Engineer: The target is a WG repeat-containing protein from Erysipelotrichia, possibly just one domain of it, and the binder is an antibody Fv.

Target sequence: MPVIVDSFNKNIYIGDKMVGYIGRNVLYINGHKFADISDDGIISYGEYEVGYVDDDNSIIIRDEEAGYIDGDGNFRFYNIKL

Starting design: VH: QVQLQQPGAELVKPGASVKLSCKASGYTSTRSSIHWVKQRPGRGLEWIGRILLLSDITAYNEKFKSKATLQVDKPSSTAYMQLSSLTSEDSAVYYCARPIKVGSYYFGYWGQGTTLTVSS VL: QAVVTQESALTTSPGETVTLTCRSSTGAVAGDHDANWVQEKPDHLFTGLIGGTSNRMPGVPARFSGSLIGDKAALTITGGQTEDEAIYFCALRYEEVYVFGGGTKLTVL

The predicted pose of the binder on its target:
């Protein structure tokens, strides 16, 4: 199943602070493109795959759990994982 | 369809260790996770922990950190939970459960459970 | 460790609407807690009902709905049926860990 179905216009949080948004397969943080995310949950920086979304919506970047996608489709990054 | 296969029962002595298995079948992705849950009679459910099958990253309920160790055998799509230093308080039914990606269903599919009896 | 609290027991009748609640010891339950609802029927038959607070699992009857009400997660059964007699557990996500509530025994008379 696509990871980002209905994630259009969803927010990105670090802790409790909203820091960005998801715009059709792109994560924008602080006004800049941070990463691409494919429909099947592969996270890329440029041409390099750096992470993925697991089937429990955990976000894995460089072999560390960086956050998760909540049930509303918002990306919730842990305070020290970005 | 995903199915989670667990042995039905295990009988062990106090002080021993046991390794409970949870084999996924019908599975097509290595980006999967397995949650483990304890149920004692007359008590609710206790979440023990979860392991991500691709990365081996674990998370544990603090209560179980010194009791349980989660492992995965990727070629067989089998998750294992080892329980150590068994006491009668460890007698319970232990379930594995798996998320469904749609809608954040962390406990969408359940195994039938393994009944662990720790007898003196 | 957070504590998740549910009503121990509720009674309803066929055709009536009943709401089960799920409270967090850490404060208001919000969307980031991804409330899940699971039904347990006799012989340890577990069925997932709701994930992500309000998203109904495919195949689950439309009478089951999830929401946030005040500072709690809620499972509402609109027009309950006798087969809905079961124990209902909620689970809340706190970052990488999950906590189950104590379960609500729903009796349908």
């Amino acid at each position: 199943m696509p990871v980002i179905v209905d994630s259009f216009n969803k927010n990105i949080y670090i802790g409790d602070k909203m820091v960005g948004y998801i715009g059709r397969n792109v994560l924008y943080i602080n006004g800049h493109k941070f990463a691409d995310i494919s429909d099947d949950g592969i996270i890329s920086y440029g041409e390099y795959e750096v992470g993925y979304v697991d089937d429990d919506n955990s976000i894995i970047i460089r072999d560390e759990e960086a956050g998760y996608i909540d049930g509303d489709g918002n990306f919730r990054f842990y305070n020290i994982k970005l | 369809q995903v199915q989670l296969q667990q042995p039905g029962a295990e009988l062990v002595k106090p002080g021993a260790s046991v390794k409970l298995s949870c084999k996924a079948s019908g599975y097509t992705s290595t980006r999967s996770s397995i949650h483990w849950v304890k149920q004692r009679p007359g008590r609710g459910l206790e979440w023990i922990g979860r392991i991500l099958l691709l990365s081996d990253i674990t998370a544990y309920n603090e209560k179980f950190k010194s009791k349980a160790t989660l492992q995965v055998d990727k070629p067989s799509s089998t998750a294992y939970m080892q329980l150590s230093s068994l006491t009668s308080e460890d007698s319970a039914v232990y379930y594995c459960a798996r998320p469904i990606k749609v809608g954040s269903y962390y406990f969408g599919y359940w195994g039938q459970g393994t009944t662990l009896t720790v007898s003196s | 460790q957070a504590v998740v609290t549910q009503e121990s027991a509720l009674t309803t009748s066929p055709g009536e609407t009943v709401t089960l609640t799920c409270r967090s010891s850490t404060g208001a339950v919000a969307g980031d807690h991804d409330a899940n609802w699971v039904q347990e029927k006799p012989d340890h038959l577990f069925t997932g009902l709701i994930g992500g607070t309000s998203n109904r699992m495919p195949g689950v009857p439309a009478r089951f709905s999830g929401s946030l009400i005040g500072d709690k997660a809620a499972l509402t059964i609109t027009g309950g049926q006798t087969e809905d007699e079961a124990i209902y557990f909620c689970a809340l996500r706190y970052e990488e860990v999950y906590v189950f509530g104590g379960g609500t025994k729903l009796t349908v008379l």

Where does the Fv sit?

Analyst: On an acidic surface of strands and loops that includes target D54 through S58, E65 and Y68. Numbering runs sequentially along each chain, without an antibody scheme. All structures and outcomes here come from computation, and none has been checked by experiment. Each trial is compared with the template, the best design so far.

Engineer: What does VL G52L, in CDR-L2, do?

Analyst: Predicted affinity is far lower. The glycine only grazes target G71, and with leucine the complex cannot be modelled reliably. The contacts therefore offer no explanation, and the starting design remains the template.

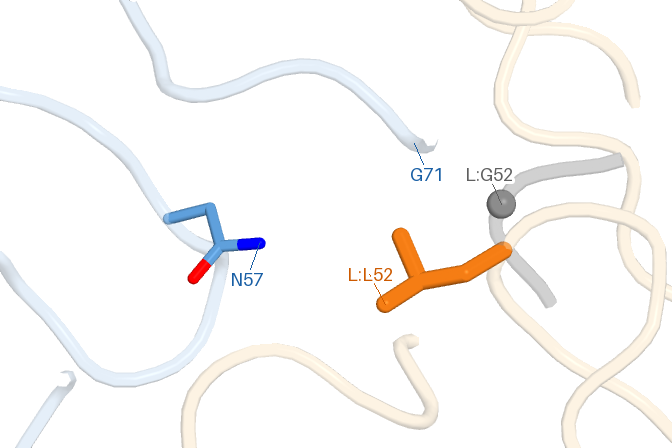
VL G52L near target N57 and G71, with the old side chain gray, the new one orange and target residues blue. Here and below, any dashes link polar atoms that lie close in one sampled model; the text counts only contacts that most of the models share.

Engineer: How about VH S32Y in CDR-H1 with VH V102L in CDR-H3?

Analyst: Predicted affinity is about the same. Serine's hydrogen bond to target D55 gives way to tyrosine resting against that residue, while leucine touches target M1 as valine does. Both positions seem to tolerate more bulk, but neither substitution is kept.

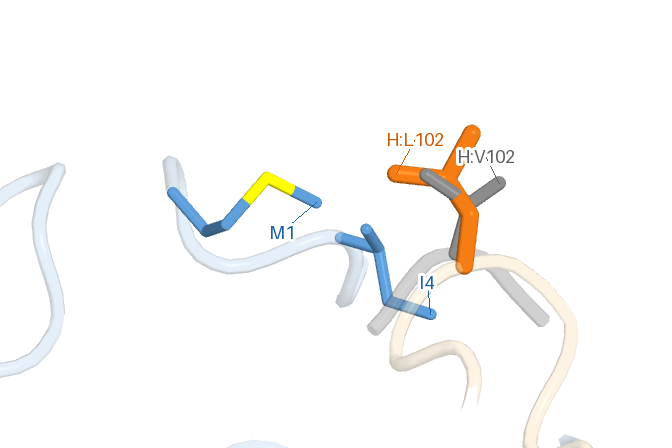
VH V102L with target M1 and I4.

Engineer: And VH L52S in CDR-H2 together with VL G52Y?

Analyst: That pair has lower predicted affinity and is dropped. The VH leucine lies against target D54 and I60, whereas serine hydrogen-bonds to target Y52. The VL tyrosine hydrogen-bonds to target N57 and meets D70 and G71. The new bonds may not repay the lost nonpolar contact, though either substitution could be responsible.

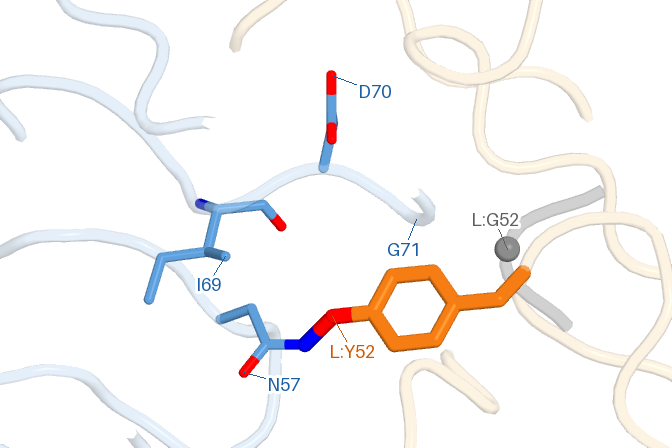
VL G52Y with target N57, I69, D70 and G71.

Engineer: What comes of VL D34E, in CDR-L1?

Analyst: Predicted affinity is lower, so the template stands. Both acids hydrogen-bond to the backbone of target G71 and sit against the like-charged D70. Lengthening the side chain leaves that possible repulsion in place. VH K101 also loses hydrogen bonds to the backbone of target V53 and D54, but the cause of the decline is unclear.

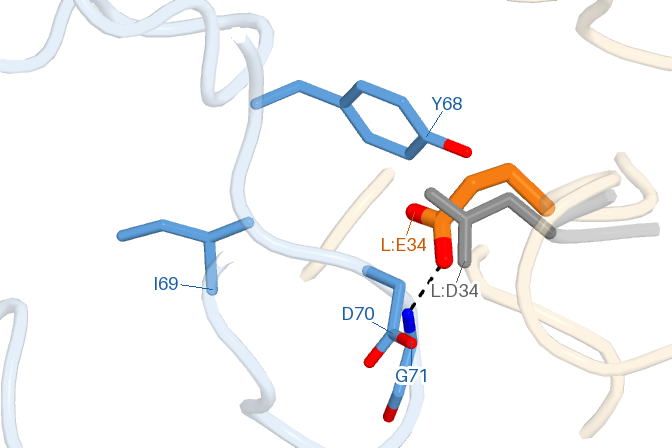
VL D34E with target Y68, I69, D70 and G71.

Engineer: What about VL E96R, in CDR-L3?

Analyst: It gives higher predicted affinity and becomes the template. The glutamate hardly reaches target E65 and Y78. Arginine lies against both, forming a salt bridge with E65 and a hydrogen bond to its backbone. Replacing a like charge with an opposite one probably explains the gain, which comes even though VL R93 gives up its own bridge to E65 and VH K101 loses the same bonds as in the previous trial.

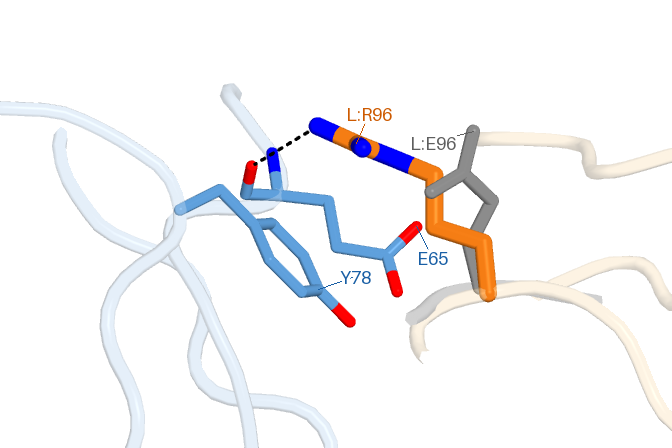
VL E96R with target E65 and Y78.

Engineer: How does VH L54I in CDR-H2 fare with VH Y106W in CDR-H3?

Analyst: Predicted affinity is lower, and both are discarded. Leucine rests on target Y52, but isoleucine, which branches nearer the backbone, scarcely reaches it. Tryptophan sits against target D56 much as tyrosine does. The looser fit at Y52 or the larger ring could be costly; this trial cannot separate them.

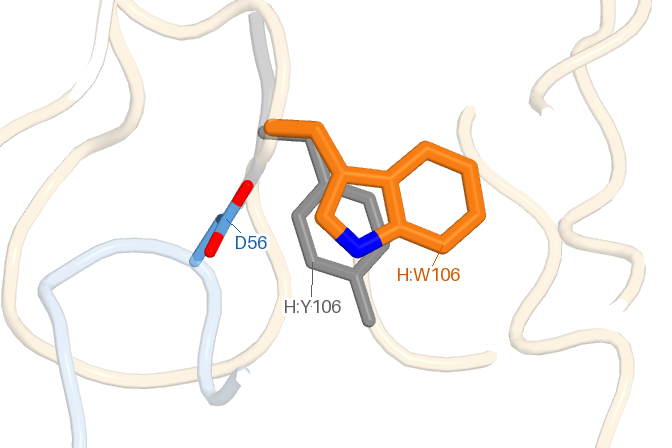
VH Y106W with target D56.

Engineer: What happens with VL A30T, in CDR-L1?

Analyst: The result is lower predicted affinity, so alanine stays. Neither residue has a lasting contact with the target. Elsewhere, VL D32 gains a salt bridge to target R76, while VH R31 and S55 lose hydrogen bonds. Threonine may disturb the loop, but the contacts give no direct explanation.

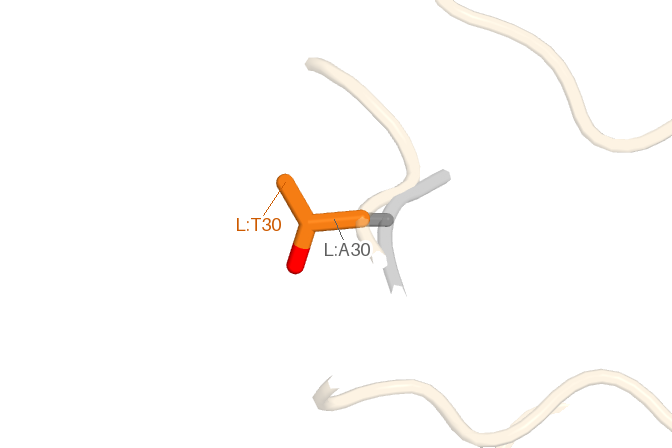
VL A30T, with no target residue close enough to be drawn.

Engineer: And VL D32E, in the same loop?

Analyst: Predicted affinity is higher, and this is the new template. Both residues hydrogen-bond through their backbone to target Y68 and touch R76. The longer glutamate leaves target D70 and makes a salt bridge with R76, although it nears the like-charged D16. Neighbouring VL G31 also gains a backbone hydrogen bond with target G71. A better-seated loop may matter more than the bridge, which aspartate also forms in the A30T trial.

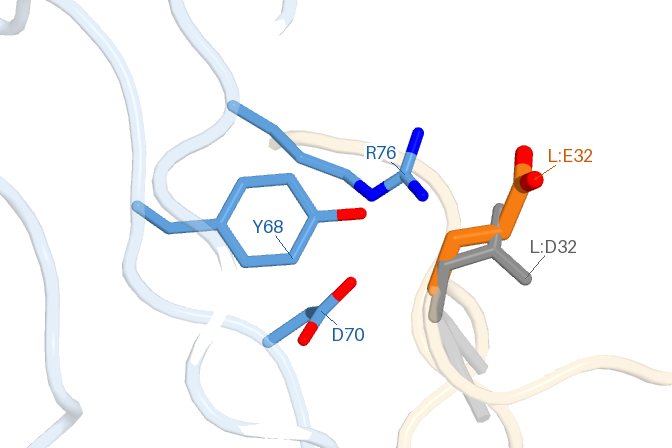
VL D32E with target Y68, D70 and R76.

Engineer: What about VH R50G in CDR-H2 with VH V102T?

Analyst: Predicted affinity is much lower, and the template is unchanged. The arginine forms salt bridges with target D56 and E65, which glycine cannot supply. Threonine also loses valine's contact with target M1. Removing a positive charge from between these acids is the likelier cause, though it is not tested alone.

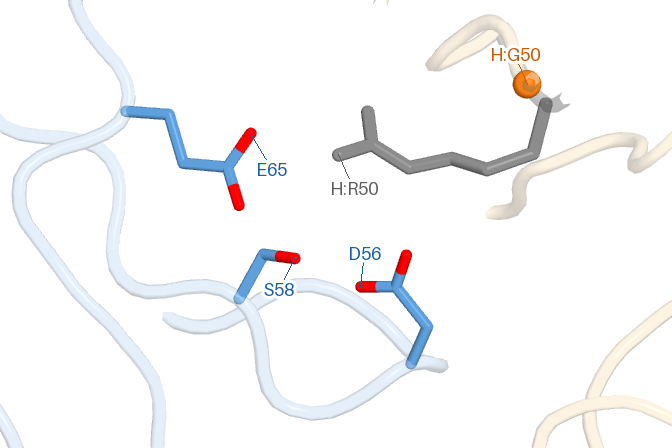
VH R50G with target D56, S58 and E65.

Engineer: What does VH Y106S do alongside VL D34S?

Analyst: Together they give higher predicted affinity, and both enter the template. Where the tyrosine leans on target D56, serine hydrogen-bonds to it, and VH H35 gains a bond to D56 too. The VL serine, like the aspartate in the outgoing template, only brushes target D70 and G71, but it brings no negative charge. Better hydrogen bonding and less repulsion are both plausible, so neither substitution gets sole credit. The gain comes despite VL E32 losing its bridge to target R76.

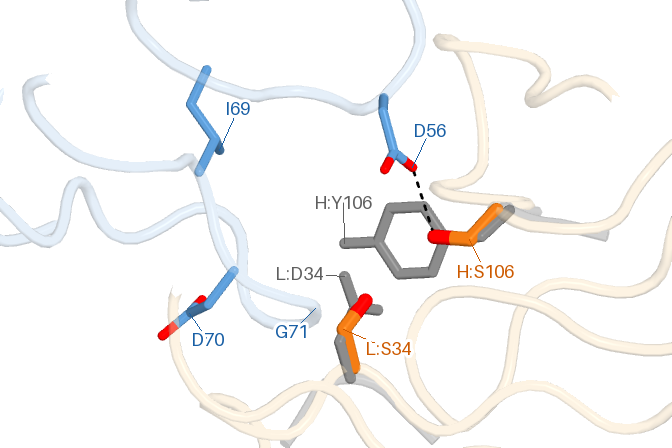
VH Y106S and VL D34S with target D56, I69, D70 and G71.

Engineer: How about VH I34M in CDR-H1 with VH Y105I in CDR-H3?

Analyst: Predicted affinity hardly changes, and the pair is not adopted. Neither position holds a contact with the target before or after. VH I57 slips off target I60 and VH K101 off V53, with no evident net cost.

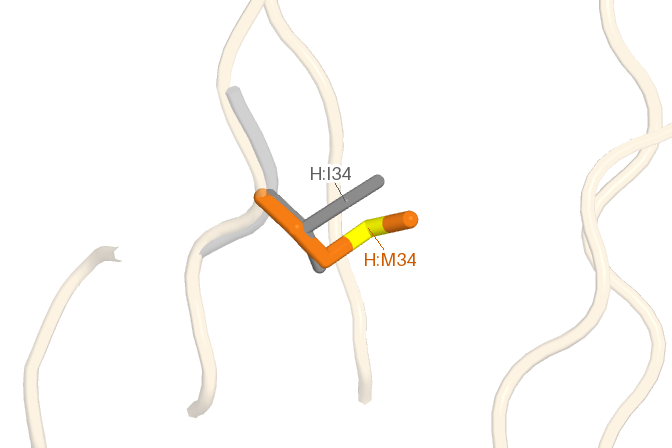
VH I34M, with no target residue near enough to show.

Engineer: And VH Y105I on its own?

Analyst: Predicted affinity is again about level, so tyrosine stays. Neither side chain engages the target, and VH K101 once more loses its hold on target V53. This suggests the previous pair is not hiding a gain cancelled by a loss.

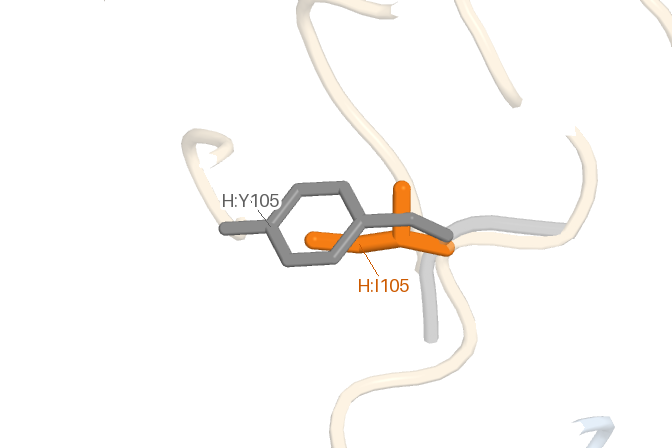
VH Y105I, with no target residue within drawing range.

Engineer: What follows from VL V97F, in CDR-L3?

Analyst: It leaves predicted affinity essentially unchanged and is not carried forward. Phenylalanine finds no more of the target than valine does. The backbone of neighbouring VL R96 gains a hydrogen bond to target Y78, without apparent benefit.

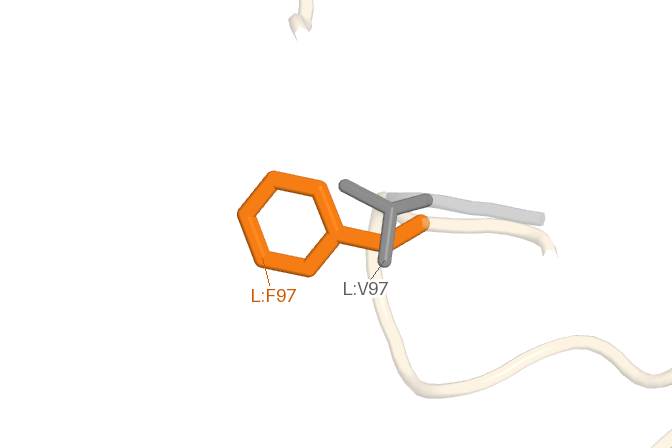
VL V97F, with no target residue close enough to appear.

Engineer: What about VL R93T with VL R96N, both in that loop?

Analyst: Predicted affinity is far lower, so both arginines stay. VL R93 hydrogen-bonds to target S58 and the backbone of D56, rests against Y68, and in this template again forms a salt bridge with E65. Threonine keeps none of that. Asparagine still hydrogen-bonds to E65, but loses the salt bridge and the contact with target Y78. The loop no longer offsets the charge of E65, which probably contributes.

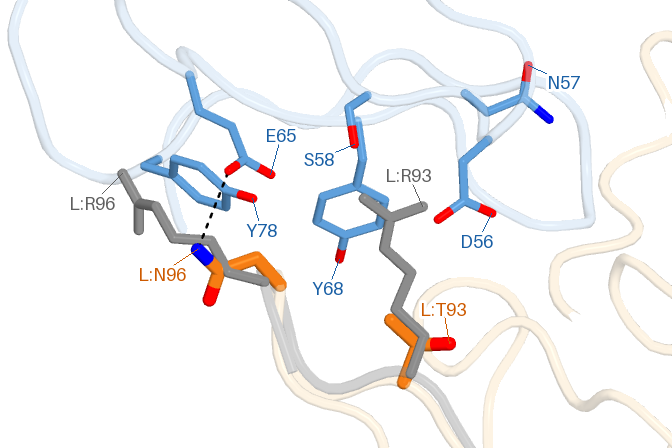
VL R93T and VL R96N with target D56, N57, S58, E65, Y68 and Y78.

Engineer: And VL R93G alone?

Analyst: This too has much lower predicted affinity and is set aside. Glycine loses all of the arginine's contacts, and VL R96 is not enough to compensate. Both replacements at this position remove a long, charged side chain, which suggests that its reach and hydrogen bonding anchor the loop.

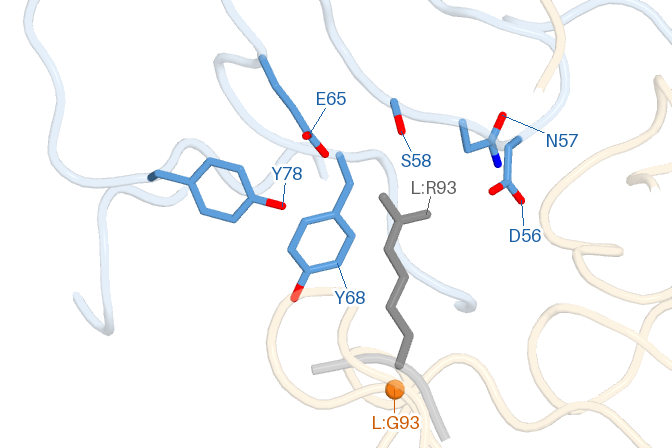
VL R93G with target D56, N57, S58, E65, Y68 and Y78.

Engineer: What does VL Y98R, also in CDR-L3, do?

Analyst: Predicted affinity stays about where it is, and tyrosine is retained. Its hydrogen bond to target D56 becomes a salt bridge. That aspartate already has polar partners in VH H35 and S106, so another charge may add little.

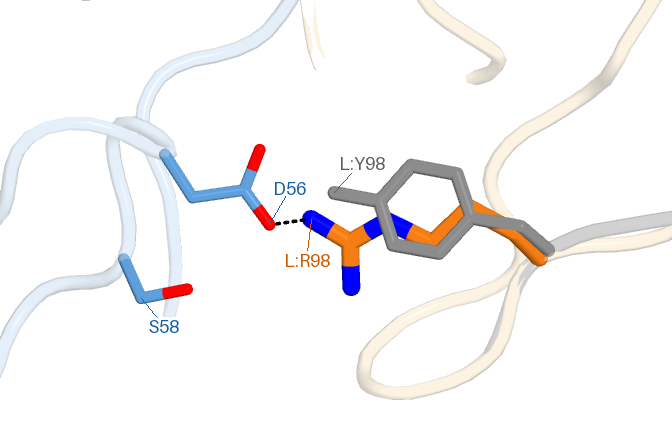
VL Y98R with target D56 and S58.

Engineer: Which design is best overall?

Analyst: The one carrying VH Y106S with VL D32E, D34S and E96R. Its predicted affinity is far higher than that of the starting design, and its interface is modelled with confidence.

Final design: VH: QVQLQQPGAELVKPGASVKLSCKASGYTSTRSSIHWVKQRPGRGLEWIGRILLLSDITAYNEKFKSKATLQVDKPSSTAYMQLSSLTSEDSAVYYCARPIKVGSYSFGYWGQGTTLTVSS VL: QAVVTQESALTTSPGETVTLTCRSSTGAVAGEHSANWVQEKPDHLFTGLIGGTSNRMPGVPARFSGSLIGDKAALTITGGQTEDEAIYFCALRYERVYVFGGGTKLTVL

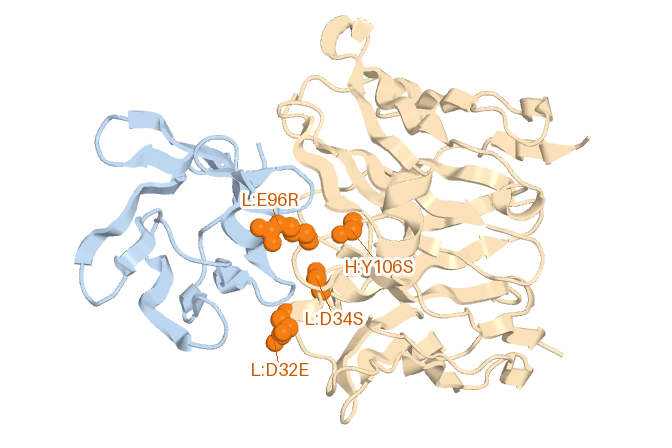
The whole final complex, with the target pale blue, the binder pale orange and side chains that differ from the start as orange spheres.

Engineer: So what does this target want from a binder?

Analyst: The predictions favor arginines around target E65. The evidence is direct for VL R93 and R96, and comes from a paired substitution for VH R50. Target D56 suits hydrogen-bond donors such as VH H35, VH S106 and VL Y98. VH R31, R98 and K101 engage the region around target D55, though no trial replaces them.

The favored design also keeps leucines at VH 52 and 54 against target I60 and Y52, glutamate at VL 32 near target R76, and a small neutral residue at VL 34 near target D70. Of those, only the glutamate is tested alone.

The predictions argue against shortening the arginines, placing acids beside target E65 or D70, and enlarging VL G52 or A30. The swaps tried at VH 34, VH 105 and VL 97, which make no lasting target contact, bring no predicted benefit.